# Side chains at the interface of a nanobody and a disulfide bond chaperone

The target is a disulfide bond chaperone from Verrucomicrobiota, or possibly one domain of it: MSDDLDKDAVPEAIEIQCYFVRERNALLVRGDFSPIYTDYYLHLMQHGIRHLPEQDLLLKDGLAALGLHLAARPWNEAIAWTLSWQDPLQNVFLTGSNRAGNLVGRLFTEDVRERDQNLFISQVSVAGREPRQSLIEAHSLDFFELAESYYTRSEQRPARYFRLGGDDFVMISAQPECDLNWLFALDEEAIREIDQRETLSLLEVRHYRFDCGCGPERIYSIIANMNEESLEAVFDGSEVIAAGCPRCGARYTITSEALEAFRREQEK

The starting binder is a 113-residue nanobody (VHH): DVQLVESGGGLVQPGGSLRLSCAASESLSRIYIMAWYRQGPGEQRELVAVIAVDGRTAYADSVKGRFTISRDNAKNMVYLLMSNLRPEDTAVYYCNRPWPGPWGQGTQVTVSS

Predicted starting complex, target first:
Amino acid sequence: MSDDLDKDAVPEAIEIQCYFVRERNALLVRGDFSPIYTDYYLHLMQHGIRHLPEQDLLLKDGLAALGLHLAARPWNEAIAWTLSWQDPLQNVFLTGSNRAGNLVGRLFTEDVRERDQNLFISQVSVAGREPRQSLIEAHSLDFFELAESYYTRSEQRPARYFRLGGDDFVMISAQPECDLNWLFALDEEAIREIDQRETLSLLEVRHYRFDCGCGPERIYSIIANMNEESLEAVFDGSEVIAAGCPRCGARYTITSEALEAFRREQEK
Amino acid sequence: DVQLVESGGGLVQPGGSLRLSCAASESLSRIYIMAWYRQGPGEQRELVAVIAVDGRTAYADSVKGRFTISRDNAKNMVYLLMSNLRPEDTAVYYCNRPWPGPWGQGTQVTVSS
């Protein structure tokens, strides 16, 4: 019983280390995503979200790919990745903010827009600026291959992603004057021995956690701004509706009573 | 290379209890999350319960309040205590870390009057 009060440390945000690979002019970004995946599964179970094994793999790889990408980006960026896939029909939404140190994702199979092709969309947001958007055709459900394709086609700087076993992942991205022959010759053995084979200069360590920051107040704000006709349609005679966060899938139950209380508070 | 062996399944009447065990080949203290999955006849494999290395747990809605997952890191064991069993709990139960990897043989649980 005292052990419950002395709480073992809750896993902290993961550390993602970013290095410069000297003489090769590349960034090497690595981390152990086990704590992110732990909170991901707790989140799924808490909110009744069910995934097929391949959907889990897709979303988990997406979280790793985005997390490693974010760690190589400026501190003031927030990034959202959207995969729109047609067969089977599904969308993946992933997002993270370097200022907040957060990373979340959601997979959709219902109410998904049909399109003529598979698309990957990257949106970069910086406070006080217009969002920058890139769009490419997607040709793979292997999210690491997809992220590599995004780098080649949109960032125009190649990157390679590696799985080291378990939840350990590495991204290496080219910088100006990168030794591209070396980059494309890398294999998993070289990456496992990278600390012995190359001179790495630690640039920084960043911290990320699986955390959306959403709550029922955000859902109330969205719904409360609807006109009365739309609001009646959403409730459809019920006193209760269920709503999911579009970023992480967190499930909220909204009562008409709670919404009215929220609306009265906003009128003050 | 973690090897996981499930045991403890059997035939039980509705309302009964079973305790499933999962023996791991290496230290669980290095495994951030362990899970029980199940697969019923003609069904897809579904996640039933998870337990994090720090002791946090979560359960599928269908088993909340009836199932308890636990881990004993000293013995490299993960357990699933199932109480108040129902016919719909009939399935092969698998222990795994939630990562793409080989599945074991599982352990059959059959709930029948």
């Amino acid at each position: 019983m005292s052990d419950d009060l002395d709480k073992d440390a809750v896993p902290e945000a993961i550390e993602i280390q970013c290095y410069f690979v000297r003489e090769r002019n590349a960034l090497l970004v690595r981390g152990d995503f086990s704590p992110i995946y732990t909170d991901y599964y707790l989140h799924l179970m808490q909110h009744g979200i069910r995934h097929l094994p391949e959907q889990d793999l897709l979303l988990k790889d997406g979280l790793a790919a985005l997390g490693l990408h974010l760690a190589a980006r400026p501190w003031n960026e927030a990034i959202a990745w959207t995969l729109s896939w047609q067969d089977p029909l599904q969308n993946v939404f992933l997002t993270g903010s370097n200022r907040a140190g957060n990373l979340v994702g959601r997979l959709f199979t219902e109410d998904v827009r049909e399109r003529d092709q598979n698309l990957f969309i990257s949106q970069v947001s910086v406070a006080g600026r217009e969002p920058r958007q890139s769009l490419i055709e997607a040709h793979s459900l292997d999210f690491f291959e997809l992220a590599e394709s995004y780098y080649t086609r949109s960032e125009q700087r190649p990157a390679r992603y590696f799985r080291l076993g378990g939840d350990d992942f590495v991204m290496i991205s080219a910088q100006p004057e990168c030794d591209l022959n070396w980059l494309f010759a890398l294999d998993e053995e070289a990456i496992r021995e990278i600390d012995q084979r190359e001179t790495l200069s630690l640039l920084e360590v960043r911290h990320y956690r699986f955390d959306c920051g959403c709550g029922p107040e955000r859902i109330y704000s969205i719904i409360a701004n609807m006109n009365e006709e739309s609001l009646e349609a959403v409730f459809d005679g019920s006193e209760v509706i269920a709503a999911g966060c579009p970023r992480c899938g967190a499930r909220y139950t909204i009562t008409s009573e709670a919404l009215e209380a929220f609306r009265r508070e906003q009128e003050k | 290379d973690v090897q996981l062996v499930e045991s403890g399944g059997g035939l039980v009447q509705p309302g009964g209890s079973l305790r499933l065990s999962c023996a791991a080949s290496e230290s669980l203290s290095r495994i951030y999350i362990m899970a029980w999955y199940r697969q019923g006849p003609g069904e897809q494999r579904e996640l039933v319960a998870v337990i994090a290395v720090d002791g946090r747990t979560a359960y599928a809605d269908s088993v909340k309040g009836r199932f308890t997952i636990s881990r004993d890191n000293a013995k490299n064991m993960v357990y699933l205590l199932m109480s108040n069993l129902r016919p719909e709990d009939t399935a092969v139960y698998y222990c795994n870390r939630p990562w793409p990897g080989p599945w074991g043989q599982g352990t059959q649980v059959t709930v029948s009057s």

The site is largely helical. It includes the target's Ser34, Pro35, Thr38, Asp39, Tyr41, Leu42 and Met45, along with Pro53, Asp56 and Lys60 and nearby loop residues such as Ala9 and Arg50. Numbering runs sequentially along each chain and follows no antibody scheme.

All structures and binding outcomes here are computed predictions, not laboratory measurements. Each mutant makes one change to the incumbent, the best design so far, and is compared with it.

## 1. S29A

Is the S29A mutant worth synthesizing if the goal is tighter binding?

Result: Probably not; predicted binding is about the same, and the starting design remains the incumbent. Neither serine nor alanine at this CDR1 position makes a lasting contact with the target, so the hydroxyl appears dispensable.

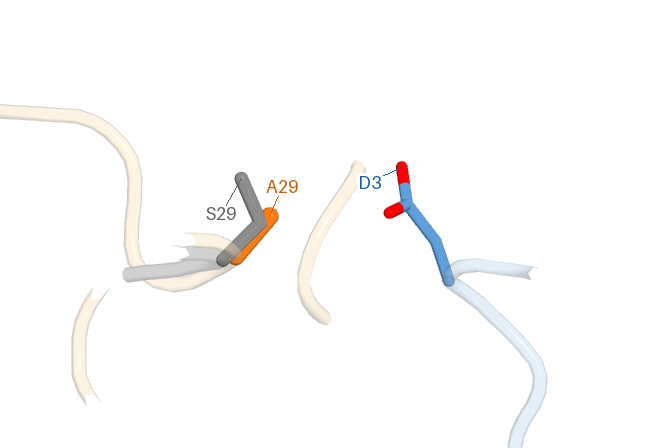
S29A near the target's Asp3, with the old side chain gray, the new one orange and target residues blue. The close-ups each come from a single predicted structure, whose polar contacts are dashed; the text counts only contacts that most of the models share.

## 2. D54F

How would you characterise the impact of D54F on the bound state?

Result: The bound state is predicted to be greatly destabilised, and the change is dropped. Asp54 in CDR2 only grazes the target's Ala9, yet with phenylalanine there is no reliable binding pose. So faint a contact does not explain the loss. Aspartate may instead help shape the loop.

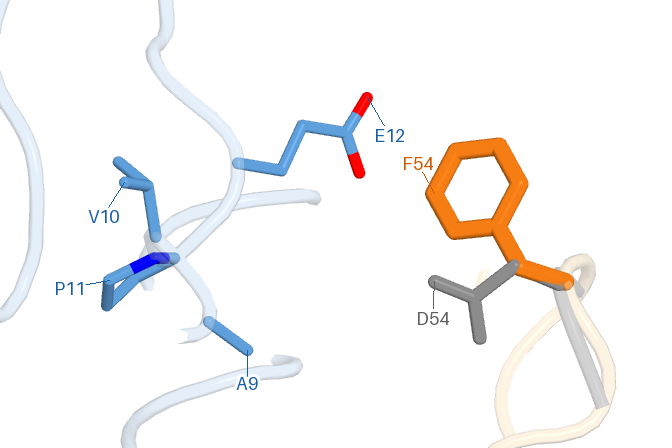
D54F beside the target's Ala9, Val10, Pro11 and Glu12.

## 3. V53I

Is the V53I mutant a stronger binder?

Result: Yes, it is predicted to be stronger, and it becomes the incumbent. The change adds a methylene group to a branched hydrophobic side chain in CDR2. Neither residue touches the target consistently, so the contacts leave the gain unexplained.

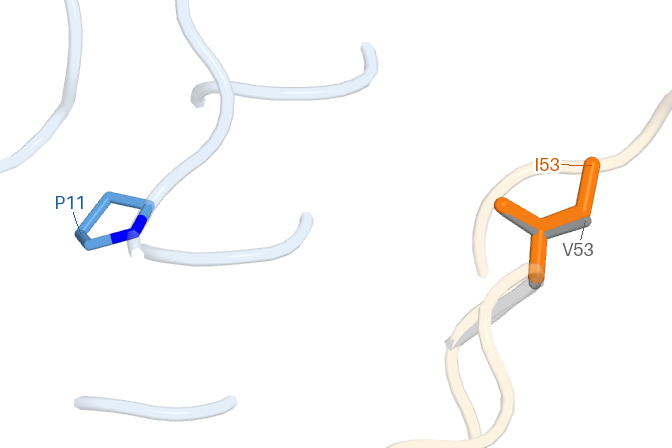
V53I near the target's Pro11.

## 4. P98S

What is P98S likely to do to binding?

Result: It is predicted to diminish binding sharply, so proline stays. Pro98 in CDR3 rests against the target's Tyr41 and hydrogen-bonds to it through the backbone. The serine mutant has no trustworthy pose. Proline restricts the backbone and offers a nonpolar ring to an aromatic partner, and serine plausibly gives up both advantages.

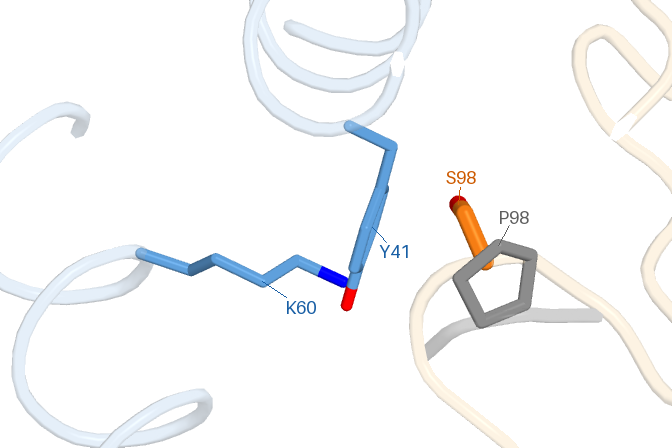
P98S laid onto the earlier design's pose, with the target's Tyr41 and Lys60.

## 5. Y32S

Would Y32S compromise the binder's hold on the target?

Result: Yes, the modelled hold weakens, and the incumbent stands. Tyr32 in CDR1 lies against the target's Ser34 and Pro35. Serine loses that packing and forms a hydrogen bond to the target's Thr38. The new bond apparently cannot make up for a flat ring lying against proline.

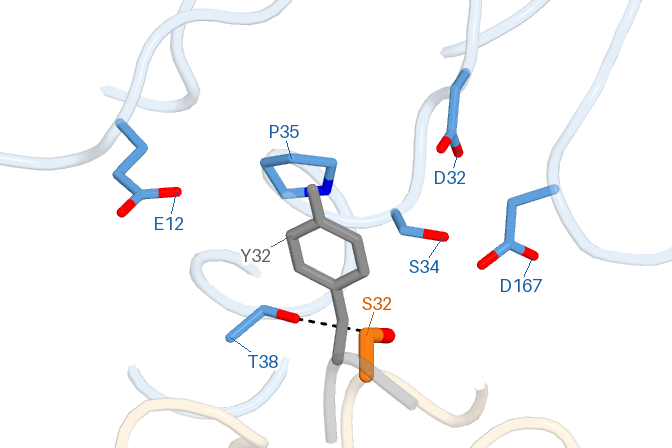
Y32S with nearby target residues, including Ser34, Pro35 and Thr38.

## 6. I33F

Would I33F be worth making in pursuit of tighter binding?

Result: No, it is predicted to bind far worse and is set aside. Ile33 in CDR1 nestles against the target's Thr38 and Tyr41. With phenylalanine, no dependable pose emerges. The rigid ring is probably the wrong size and shape for the space that isoleucine fills.

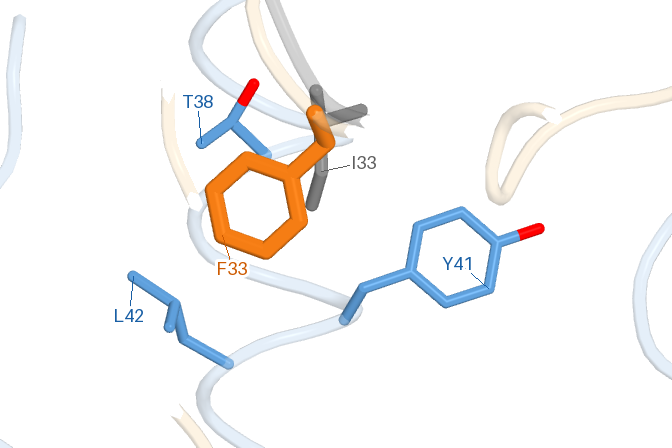
I33F beside the target's Thr38, Tyr41 and Leu42.

## 7. I33V

How does I33V affect the bound state?

Result: The computed bound state is destabilised, so isoleucine stays. Valine keeps the contact with the target's Thr38 but loses the one with Tyr41. It has isoleucine's branching with one carbon fewer, which suggests that the extra reach toward Tyr41 matters.

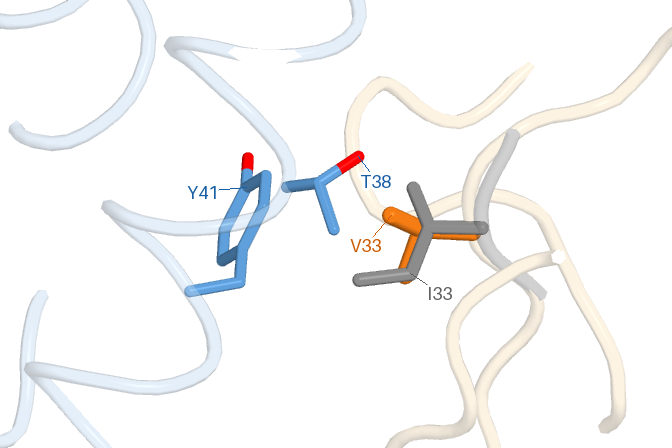
I33V beside the target's Thr38 and Tyr41.

## 8. P98W

Does the P98W mutant bind more strongly?

Result: No, it is predicted to be a much weaker binder and is not kept. Proline's packing and backbone hydrogen bond with the target's Tyr41 disappear. Tryptophan lies against the target's Leu44 and Met45, and the binder adopts a different pose. The bulky indole finds hydrophobic partners, but seemingly at the cost of the original fit.

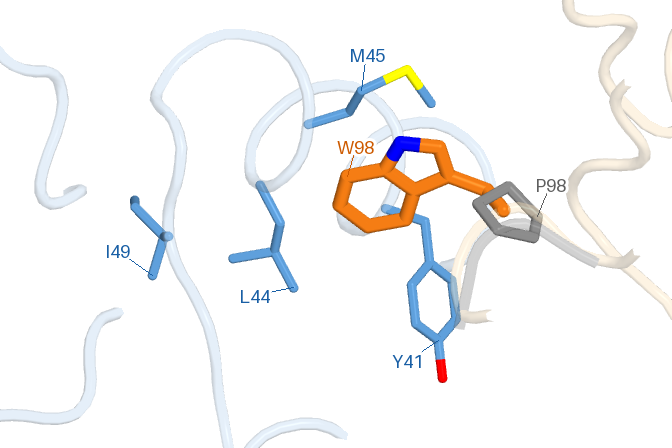
P98W with the target's Tyr41, Leu44, Met45 and Ile49, the old binder laid onto the new pose.

## 9. P98H

What effect on binding would you expect from P98H?

Result: Binding is expected to diminish, and the incumbent is unchanged. Histidine still touches the target's Tyr41 and also reaches Met45, but the backbone hydrogen bond is gone. The pose shifts, and the binder's Trp99 gains contact with the target's Pro53. Histidine costs less than serine or tryptophan, perhaps because its modest ring preserves some packing on Tyr41. None of them can constrain the backbone as proline does.

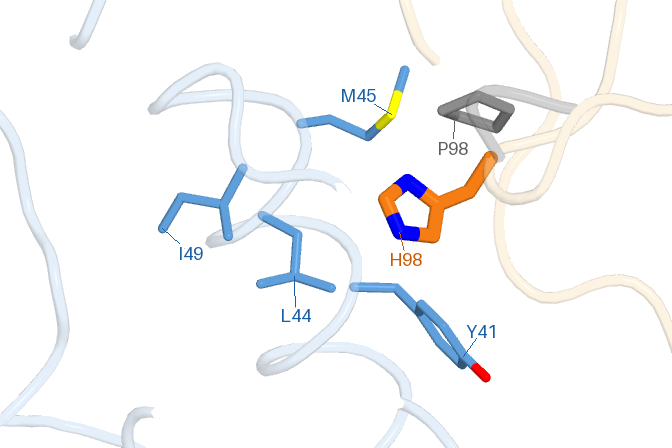
P98H with the target's Tyr41, Leu44, Met45 and Ile49, the old binder laid onto the new pose.

## 10. Y32V

Is Y32V likely to compromise the binder's grip?

Result: Yes, severely, according to the prediction, and the change is discarded. Tyrosine's packing on the target's Ser34 and Pro35 gives way to a mutant with no credible pose. Hydrophobicity alone seems insufficient here. Valine lacks both tyrosine's flat ring and the hydroxyl that may partly compensate in the serine mutant.

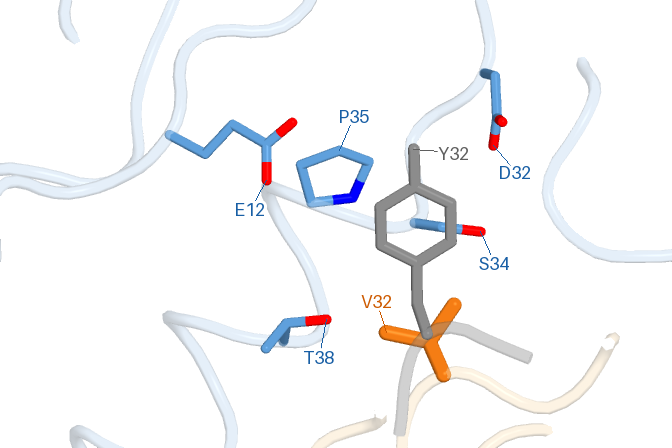
Y32V with nearby target residues, including Ser34, Pro35 and Thr38.

## 11. I33M

If tighter binding is the aim, does I33M merit synthesis?

Result: No, its predicted binding is far worse, and Ile33 remains. Methionine keeps the contacts with the target's Thr38 and Tyr41 and adds Leu42, so the contacts alone do not account for the drop. A flexible, unbranched chain may fit less snugly. Taken with phenylalanine and valine, this points to a need for isoleucine's particular length and shape.

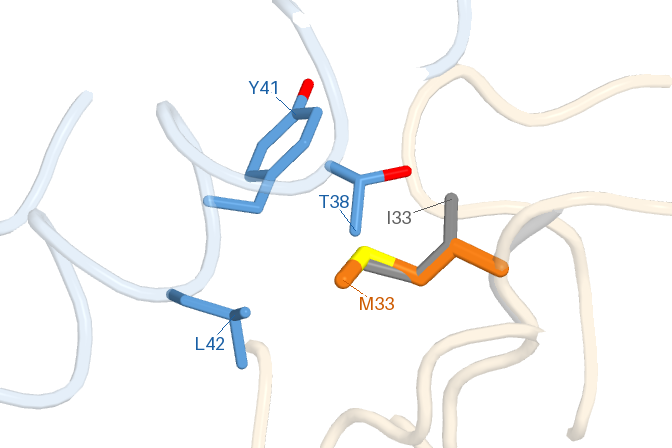
I33M beside the target's Thr38, Tyr41 and Leu42.

## 12. D54R

What does D54R do to the stability of the bound state?

Result: The modelled bound state is greatly destabilised, so aspartate stays. In the present incumbent Asp54 has no persistent target contact, yet the arginine mutant yields no reliable pose. Contacts again offer no explanation. Both an aromatic and a positively charged replacement fare badly, consistent with CDR2 needing a small or acidic residue here.

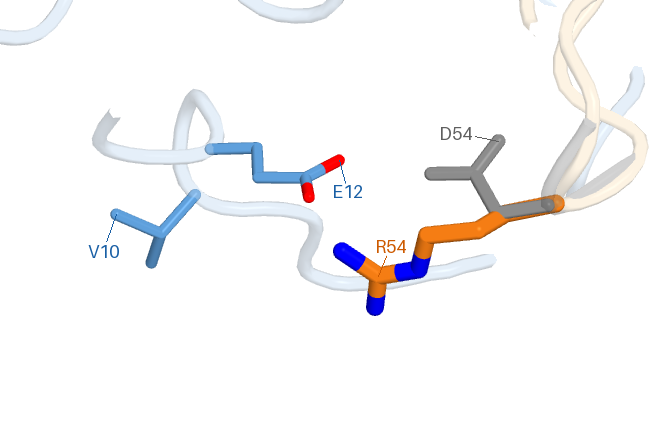
D54R near the target's Val10 and Glu12.

## 13. V50A

Does V50A make a stronger binder?

Result: No, the prediction is for a far weaker one, and valine is retained. Val50 in CDR2 presses on the target's Met45, as do the binder's Leu47 and Ala58. Alanine still touches Met45, but in a different pose. Removing two methyl groups probably leaves this hydrophobic cluster underfilled.

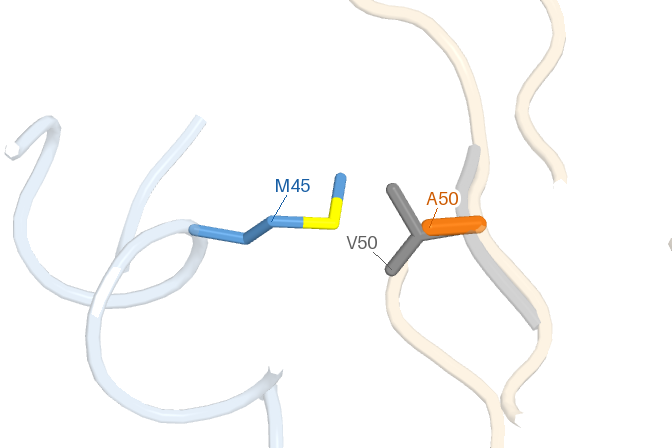
V50A with the target's Met45, the old binder laid onto the new pose.

## 14. W99F

What is the likely effect of W99F on binding?

Result: Predicted binding diminishes, and the incumbent holds its place. Trp99 in CDR3 lies against the target's Lys60, whose long side chain can pack on an aromatic face. Phenylalanine keeps that contact and adds the target's Leu57. The contacts do not show why it does worse, though tryptophan's broader ring may cover the surface better.

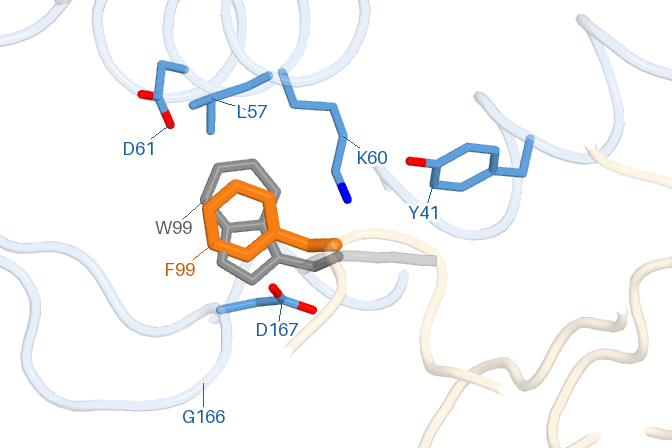
W99F with nearby target residues, including Tyr41, Leu57 and Lys60.

## 15. P100A

Would P100A compromise the hold on the target?

Result: Unlikely; the hold is predicted to tighten, and this mutant becomes the incumbent, carrying V53I with it. Neither proline nor alanine at this CDR3 position has a stable target contact, so any benefit is presumably indirect. A freer backbone might help the binder's neighbouring Pro98 and Trp99 settle.

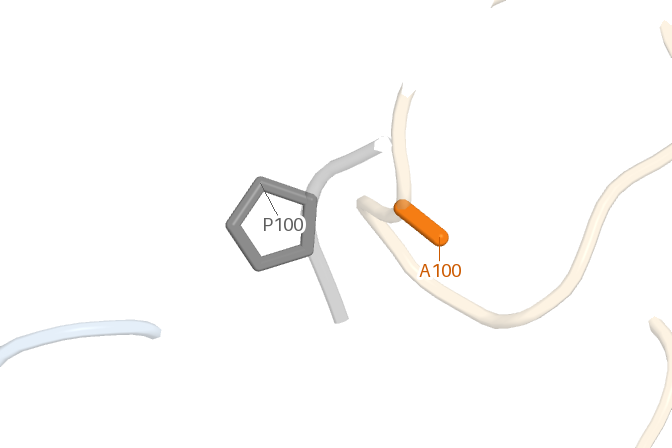
P100A, with no target residue close enough to be drawn.

## 16. Y32H

Is Y32H worth synthesizing for tighter binding?

Result: Yes, likely so; it is predicted to bind better and joins V53I and P100A in a new incumbent. Histidine preserves tyrosine's packing on the target's Ser34 and Pro35 and adds a backbone hydrogen bond with Thr38. Elsewhere, the binder's Lys64 no longer sits close to the target's like-charged Arg251. Either difference could contribute. Alongside serine and valine, this suggests that the position favors a flat ring, with the smaller one perhaps allowing a closer approach.

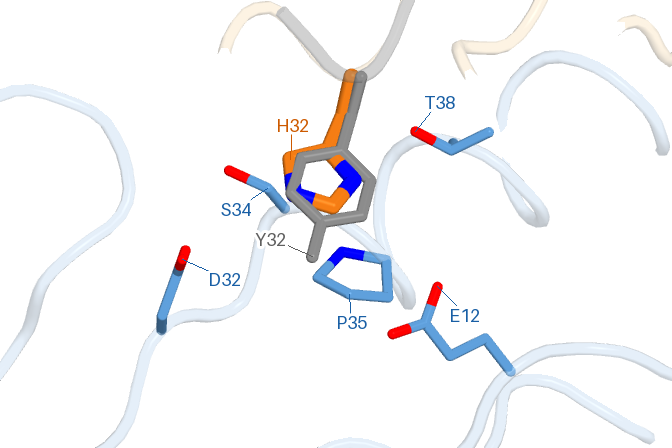
Y32H with nearby target residues, including Ser34, Pro35 and Thr38.

## 17. G101E

How would you describe the impact of G101E on the bound state?

Result: The predicted bound state is essentially unaltered, so the incumbent keeps glycine. Neither residue at this CDR3 position engages the target in a lasting way. The added negative charge appears to have no partner to attract or repel.

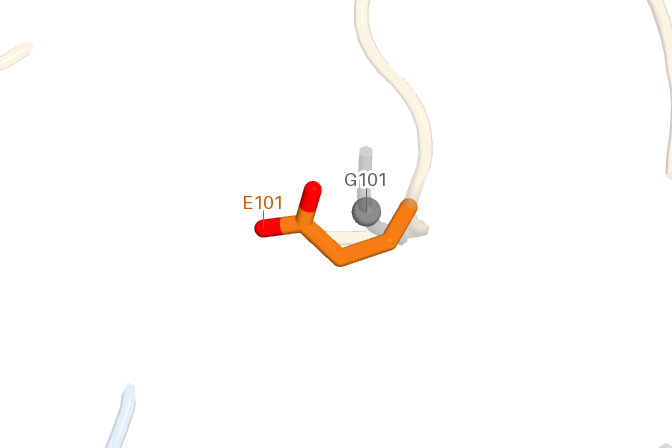
G101E, with no target residue near enough to be shown.

## The final design

The best design combines Y32H, V53I and P100A: DVQLVESGGGLVQPGGSLRLSCAASESLSRIHIMAWYRQGPGEQRELVAVIAIDGRTAYADSVKGRFTISRDNAKNMVYLLMSNLRPEDTAVYYCNRPWAGPWGQGTQVTVSS

Its predicted binding is far better than that of the starting design, and its interface is modelled with confidence.

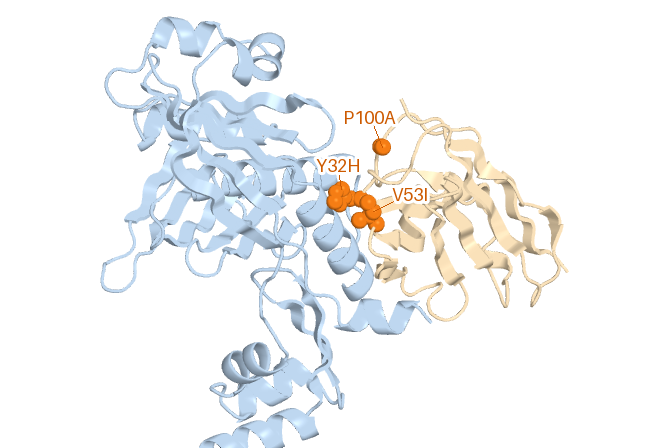
The whole final complex, with the target pale blue, the binder pale orange and the side chains that differ from the start as orange spheres.

## What this target wants from a binder

The predictions favor close-fitting, mostly nonpolar side chains along the target's helical surface from Ser34 to Met45. In CDR1, that means a flat ring at position 32, preferably histidine, over the target's Ser34 and Pro35, and isoleucine at 33 against Thr38 and Tyr41. In CDR3, it means proline at 98 on the target's Tyr41 and tryptophan at 99, which in the final model lies against the target's Pro53 and Asp56.

The binder's Val50 meets the target's Met45 together with Leu47 and Ala58. The binder's Arg56 forms a salt bridge with the target's Asp39 and, like Ala58, rests on Leu42. Of these binder residues only Val50 is varied, so the importance of the others is inferred from the structure.

Away from steady contact, the predictions favor Ile53, Asp54 and Ala100 in the binder, and are indifferent to the changes tried at 29 and 101. They argue against shrinking Val50 or Trp99, losing the ring at 32, replacing Ile33 or Pro98 with the residues tried, and putting a bulky side chain at 54. Extra contacts do not ensure better predicted binding, as I33M and W99F show.